# A nanobody on dephospho-CoA kinase

The surface of dephospho-CoA kinase that this nanobody covers is built mostly from helices, with loops at its edges. Exposed leucines lie among charged and polar side chains, so a binder meets oily and water-loving chemistry side by side.

Target sequence: MSPIKIALTGGIACGKSNVAQLFENLGTEVISLDELSRQVVVPGSAGLSELVDHFGDSILEADKSLDRKVLREILLDNKANQQLIEDILHPKILEKMQMAIKNSKKSLIIVEIPLLVEKNLAYLFDRAIIIDCNEQNQLKRLIKRENIDKNSAKSLIYTQTSAENRLKLADQLPIDVIENNSEIFELKQKVQNLYQKLINL

Starting nanobody: EVQLVESGGGLVQPGRSLTLSCAASGYISSDFVMGWYRQAPGKQRELVAAIRDGRTLYVDSVKGRFTISRDNAKNSIYLQMNSLRPEDTALYYCAARVFFLDEFYDYWGQGTQVTVSS

This is the structural model for those sequences.
Amino acid sequence: MSPIKIALTGGIACGKSNVAQLFENLGTEVISLDELSRQVVVPGSAGLSELVDHFGDSILEADKSLDRKVLREILLDNKANQQLIEDILHPKILEKMQMAIKNSKKSLIIVEIPLLVEKNLAYLFDRAIIIDCNEQNQLKRLIKRENIDKNSAKSLIYTQTSAENRLKLADQLPIDVIENNSEIFELKQKVQNLYQKLINL
Amino acid sequence: EVQLVESGGGLVQPGRSLTLSCAASGYISSDFVMGWYRQAPGKQRELVAAIRDGRTLYVDSVKGRFTISRDNAKNSIYLQMNSLRPEDTALYYCAARVFFLDEFYDYWGQGTQVTVSS
């Protein structure tokens, strides 16, 4: 029986990694979409090969790894290039995710996707978990964690979609929301309660 | 390579208005953040305003006076600056923050000078 595929997303500095760790401690498999994205463009991968077929060897470094700068410039040339790059890569990322699911012996698999909404990837999952917190806590945590000023912290928050837009994921799939504005003990209780809900589906 | 080109700077008297424009030479999706930064002599570059998907962010010193807008068809952003003060004098930069392969990349224009003095 296939595990339930769960996307884990949320606002920057809202504790997504803490939630991921808590689910791992309860026996849930957690993987990173960012890591899968890196693997689909390593030397020898089908993803890199297809990109070279379309854009030529100019997208390669001397060691045959992807020249990220050159491919980024191609992506920014026009909308069609962006669409082509995404059409090549998204199926490969899905294939790697499906292989991780196939090889999993767990009933739940959580995929961390900080930019789930921004990358338009909700269609790949059965459910989403959204970790949010108020902007005041995001700012406080970012200023302390990154040792940066308030305006720099606001800029980092602004690089992600809004909390309101994340809640619109409910139009596409079942969502569960964890508000992390309190102490770690309360977060642990929320994760334990959600875990029990998810294993009883 | 994407280039950001600012225009509209100049010398103006206090209390007057000015509109800055920034045109991008390539395609920058509305999902990416674009914005205006400024650098006064002897000071660090600071954020002025940013826009993404129609949502705007302003620093406190310009709220109510400045308005950022975006025209996706022209691949451009604008900064309407009203009620200008001498402390708004700075080199104004257009910037874009692009997300690609799990990393953010910043692009900067060369800047346009705004001088507010009598």

All structures and binding changes here are computed predictions, not laboratory observations. Residues are numbered sequentially along each chain, not by an antibody scheme. Each mutant is made from, and compared with, the parent sequence, meaning the best design so far.

## The binding loops and the helices beneath them

Y105T changes a tyrosine in CDR3, the third binding loop, that rests against the target's Arg72. The predicted verdict is an improved binder, and the mutation is kept. Thr105 still touches Arg72 and adds a hydrogen bond to it, while the binder's Val98 and Phe100 gain contacts with target Arg72 and Ile85, respectively. A shorter hydroxyl-bearing side chain probably lets the loop settle closer.

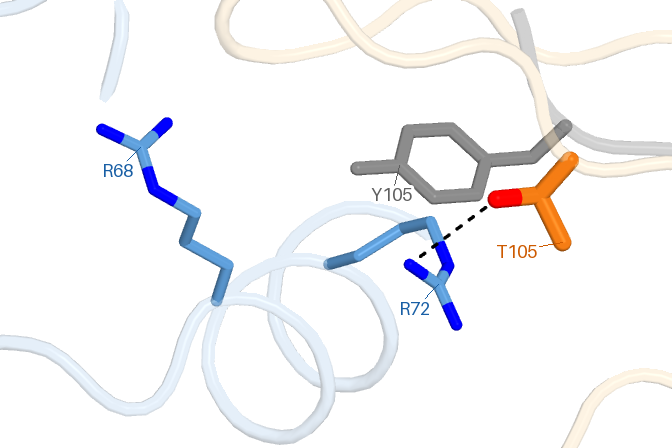
Y105T beside target Arg68 and Arg72, with the old side chain gray, the new one orange and target residues blue. Throughout, dashed lines are the polar contacts of just the one model drawn; the description keeps to bonds found in a majority of the models.

Y27F and V98E come together. In CDR1, Tyr27 lies against target Asn78, Lys79 and Gln82 and shares a backbone hydrogen bond with Leu76; the binder's Val98 touches target Arg72 and Leu76. The pair is predicted to weaken binding greatly and is dropped. No reliable bound structure emerges, so contacts cannot show which mutation is responsible.

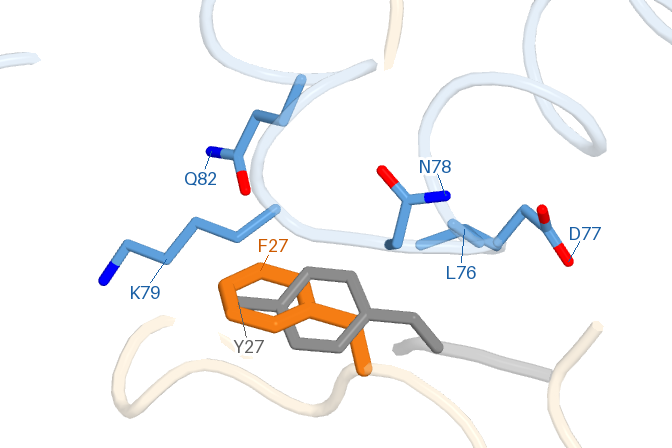
Y27F near target Leu76, Asn78, Lys79 and Gln82.

R97I replaces a CDR3 arginine that leans on target Leu156. All told, this mutant is expected to bind more strongly, and it becomes the parent sequence. Ile97 touches both Leu156 and Ser152. The binder's framework residues Tyr37 and Leu47 now reach target Asn151, and its Phe104 meets target Ile12. A compact hydrophobic group plausibly suits the leucine better than a long, charged one.

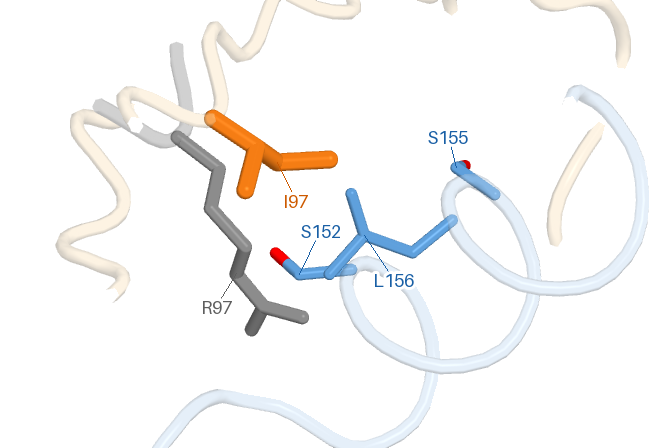
R97I with target Ser152, Ser155 and Leu156.

D31Q alters a CDR1 aspartate salt-bridged to target Lys119, while L57Y alters a CDR2 leucine touching target Tyr158. Judged against the parent sequence, the pair confers improved predicted binding, and both are carried forward. Gln31 hydrogen-bonds to target Glu86, Tyr57 stays against Tyr158, and the binder's Leu47 and Ala50 meet target Ser155. Aromatic packing or the new hydrogen bond may help, but neither mutation is tested alone.

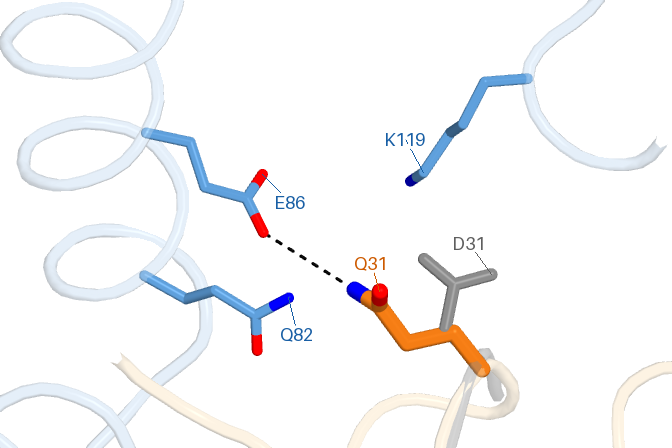
D31Q among target Gln82, Glu86 and Lys119.

## Contacts around target Thr159, Leu76 and Ile12

R52K exchanges one positive residue for another where CDR2 touches target Thr159. In this mutant, modelled binding is about as strong as in the parent sequence, which stays unchanged. Lys52 preserves the contact, suggesting that arginine's particular head group is unnecessary.

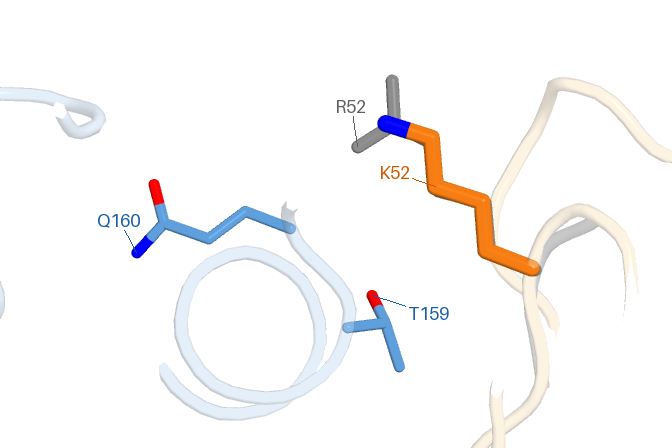
R52K beside target Thr159 and Gln160.

Y27F, now alone, removes the hydroxyl from the binder's ring against target Asn78, Lys79 and Gln82. The computed verdict is a roughly equivalent binder, and Tyr27 stays. Phe27 retains all the tyrosine's contacts, although binder Gln31 loses its bond to target Glu86. Both that bond and the hydroxyl seem dispensable. This points to V98E as the likelier problem in the earlier pair, though the parent sequence has since changed.

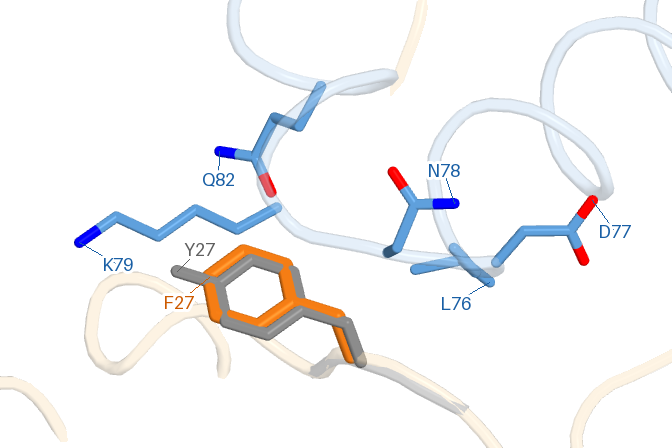
Y27F against target Leu76, Asn78, Lys79 and Gln82.

F100D replaces a CDR3 ring nestled among target Leu71, Arg72, Leu75 and Ile85. The mutation sharply weakens predicted binding and is set aside. Asp100 forms a salt bridge with Arg72, and binder Asp102 gains one with target Arg68. However, the hydrophobic contacts disappear, as does binder Leu101's backbone bond to Arg68. Charge pairing apparently cannot repay the loss of a ring covering an oily patch.

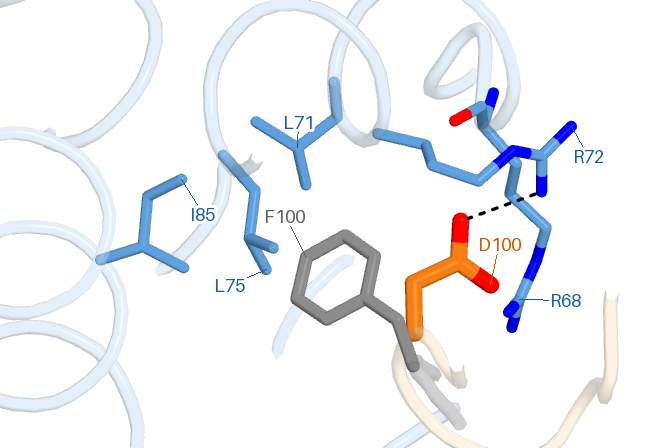
F100D among target Arg68, Leu71, Arg72, Leu75 and Ile85.

F104V shrinks another CDR3 phenylalanine, which touches target Ile12, Glu146 and Leu156. Overall, the mutant is predicted to bind much as before, and it is not adopted. Val104 touches Glu146 and Ile148, while other contacts come and go. Those exchanges may balance, or this ring may simply matter less than Phe100.

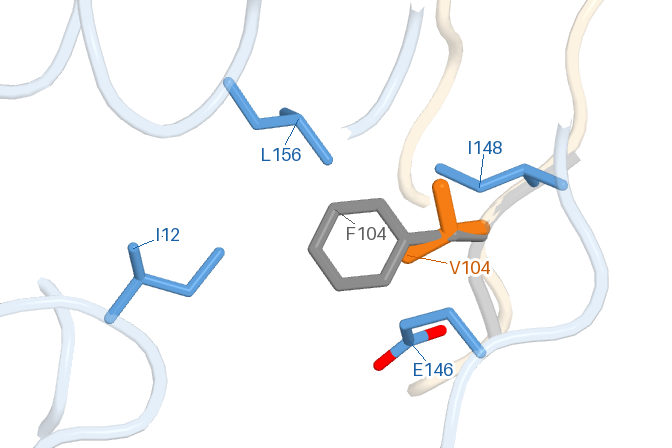
F104V with target Ile12, Glu146, Ile148 and Leu156.

## CDR1 and CDR2 on opposite flanks

Y27Q puts a flexible amide where the binder's ring meets target Asn78, Lys79 and Gln82. Relative to the parent sequence, it confers diminished predicted binding and is discarded. Gln27 keeps the backbone bond to target Leu76 but no longer touches Gln82, suggesting that the ring's broad surface contributes.

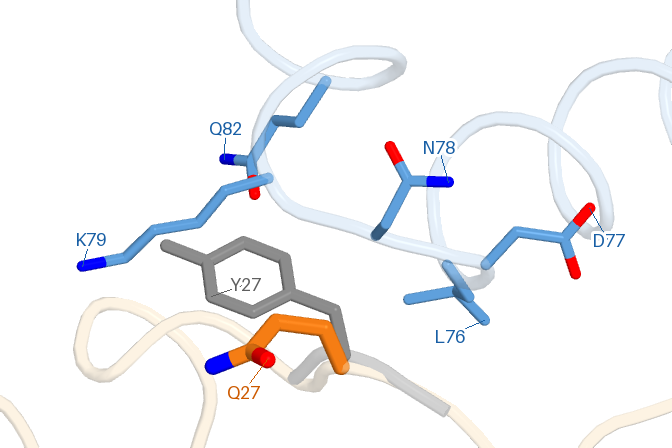
Y27Q near target Leu76, Asn78, Lys79 and Gln82.

R52H revisits the CDR2 arginine resting on target Thr159. Here the computed association is about as strong as in the parent sequence, so Arg52 remains. His52 adds hydrogen bonds to the side chain and backbone of Thr159. They bring no evident gain, perhaps because they merely replace bonds to water.

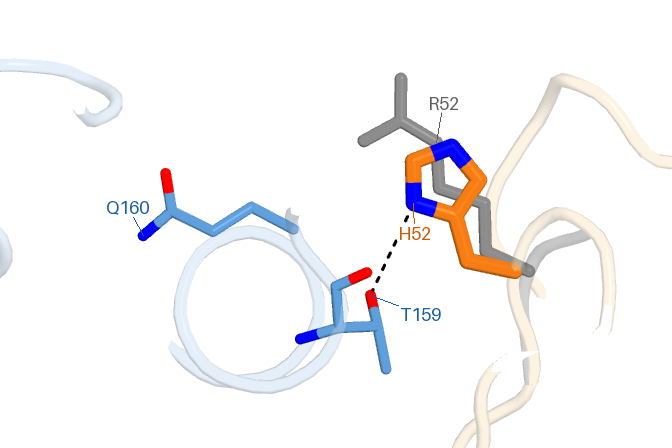
R52H beside target Thr159 and Gln160.

Y27W enlarges the binder's ring beside target Asn78, Lys79 and Gln82. The prediction is an essentially equivalent binder, and the parent sequence stands. Trp27 holds the same contacts and adds a hydrogen bond to Gln82. The site seems to accept different aromatic rings without rewarding extra size.

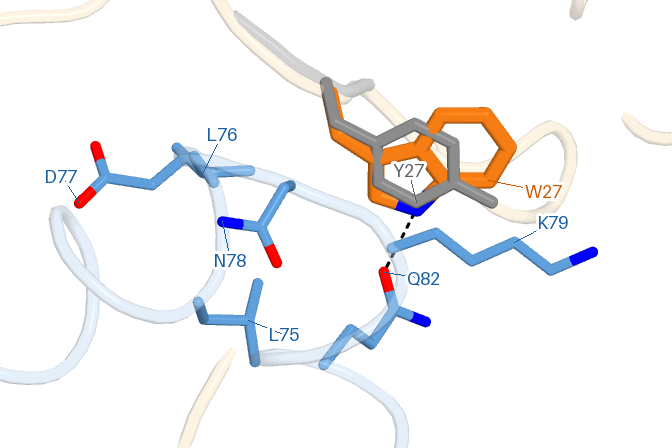
Y27W with target Leu75, Leu76, Asn78, Lys79 and Gln82.

Y27D and Y57I replace two binder tyrosines, the first against target Asn78, Lys79 and Gln82, the second against target Tyr158. Together they greatly weaken modelled binding, and neither is kept. The mutant cannot be placed on the target with confidence. Losing the ring at position 27 is a plausible cause, but Y57I may contribute.

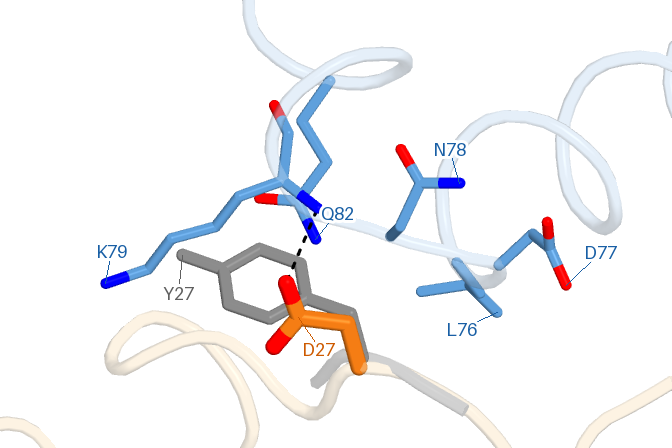
Y27D near target Leu76, Asn78, Lys79 and Gln82.

## Backbone contacts at target Thr159 and Leu76

R55E reverses the charge of a CDR2 arginine that bonds to the backbone of target Thr159 and touches Gln160. Alongside it, L101V shortens a CDR3 leucine that lies against target Arg68 and bonds to it through its own backbone. Taken together, they give much weaker predicted binding and are dropped. The nanobody shifts: Glu55 bonds to target Thr161 and Ser162, Val101 meets target Ser37, and binder Val33 leaves target Ser155 and Leu156. Either original residue could be helping to hold the orientation.

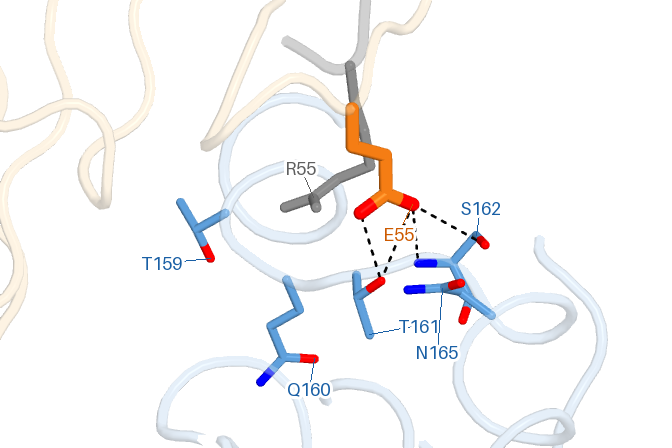
R55E beside target Thr159, Gln160, Thr161 and Ser162.

Y27P places proline where the binder's backbone bonds to target Leu76. Against the parent sequence, it confers greatly diminished predicted binding and is rejected. Pro27 still touches target Asn78, Lys79 and Gln82, but the backbone bond is gone, and binder Phe32 moves from target Leu75 to Leu76. Proline lacks an amide hydrogen and restricts loop shape, which probably explains the cost.

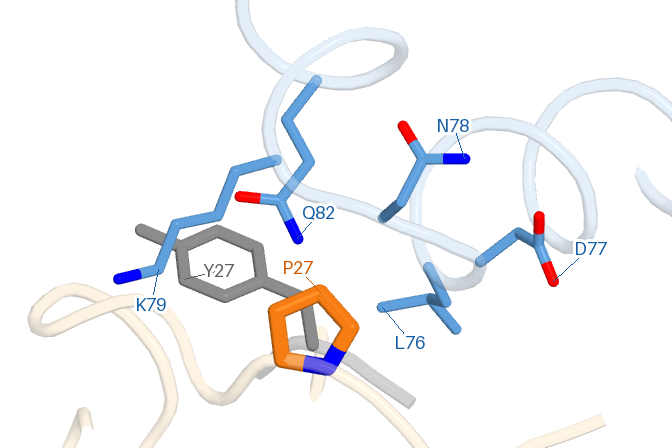
Y27P against target Leu76, Asn78, Lys79 and Gln82.

Y27V and Q31F change the CDR1 tyrosine beside target Asn78, Lys79 and Gln82 and the glutamine bonded to target Glu86. In this mutant, binding is expected to be weaker than in the parent sequence, which is retained. Val27 keeps the bond to target Leu76 and adds a backbone bond to Gln82, but rests only against Asn78. Phe31 meets target Leu115 and Lys119. Reduced coverage at position 27 would fit the glutamine result, though the two effects cannot be separated.

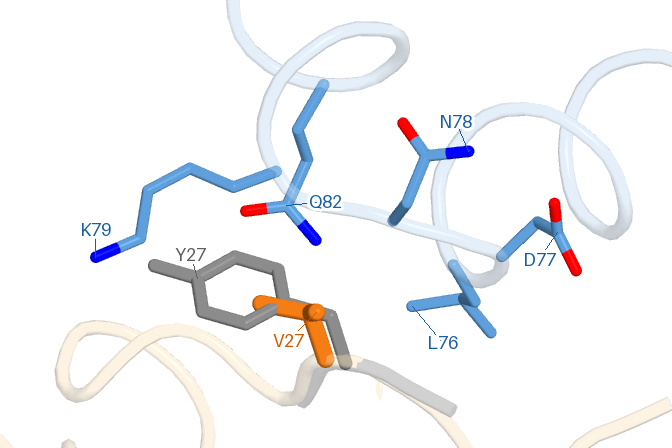
Y27V with target Leu76, Asn78, Lys79 and Gln82.

Y27E and V98A replace the binder's tyrosine, with its backbone bond to target Leu76, and its valine against target Arg72 and Leu76. The predicted verdict is a severely impaired binder, and neither is kept. The nanobody shifts, Glu27 bonds to the backbone of target Lys79 instead, and Ala98 only grazes target Arg72 and Leu156. Losing both contacts with Leu76 may loosen this side of the interface.

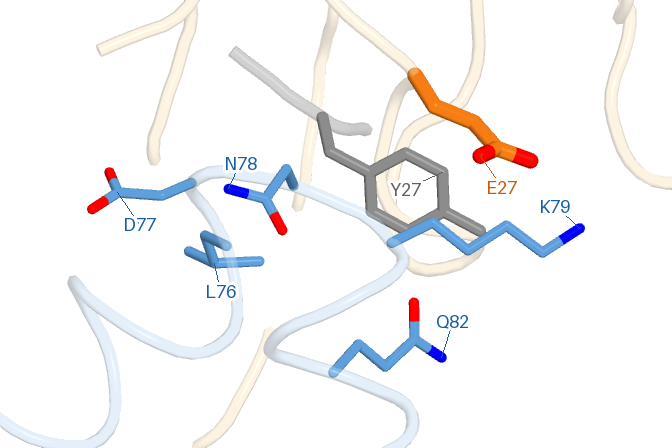
Y27E near target Leu76, Asn78, Lys79 and Gln82.

## The whole interface

The best design carries Y105T, R97I, D31Q and L57Y. Its predicted binding is far better than the starting nanobody's, and its interface is modelled with confidence.

Final sequence: EVQLVESGGGLVQPGRSLTLSCAASGYISSQFVMGWYRQAPGKQRELVAAIRDGRTYYVDSVKGRFTISRDNAKNSIYLQMNSLRPEDTALYYCAAIVFFLDEFTDYWGQGTQVTVSS

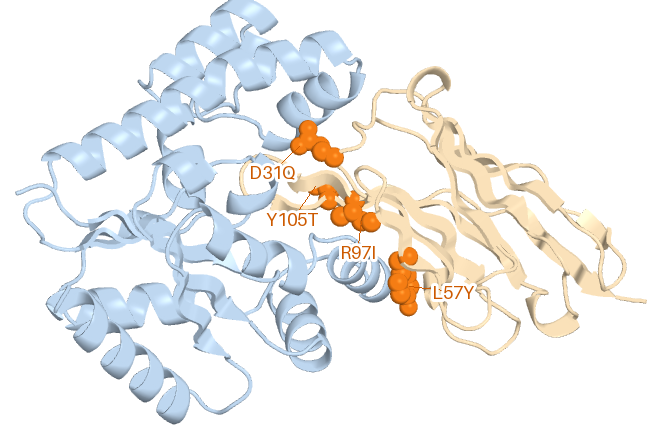
The final complex, with the target pale blue, the binder pale orange and side chains that differ from the start as orange spheres.

The predictions favor a hydrophobic CDR3: Phe100 against target Leu71, Leu75 and Ile85, Ile97 against target Leu156, and probably Val98 against target Leu76. Beside target Arg72, they prefer a small, hydrogen-bonding threonine to tyrosine at binder position 105. In CDR1, they favor an aromatic residue at position 27 with its backbone bond to Leu76 intact. The binder's Gln31 and Tyr57 are supported only as a pair, while position 52 tolerates lysine or histidine and position 104 tolerates valine.

They disfavor aspartate at binder position 100 and proline or glutamine at 27. Acidic residues at 27, 55 and 98 are also suspect, though each appears only in double mutants. On this surface, preserving hydrophobic packing and backbone geometry is predicted to matter more than simply adding polar bonds.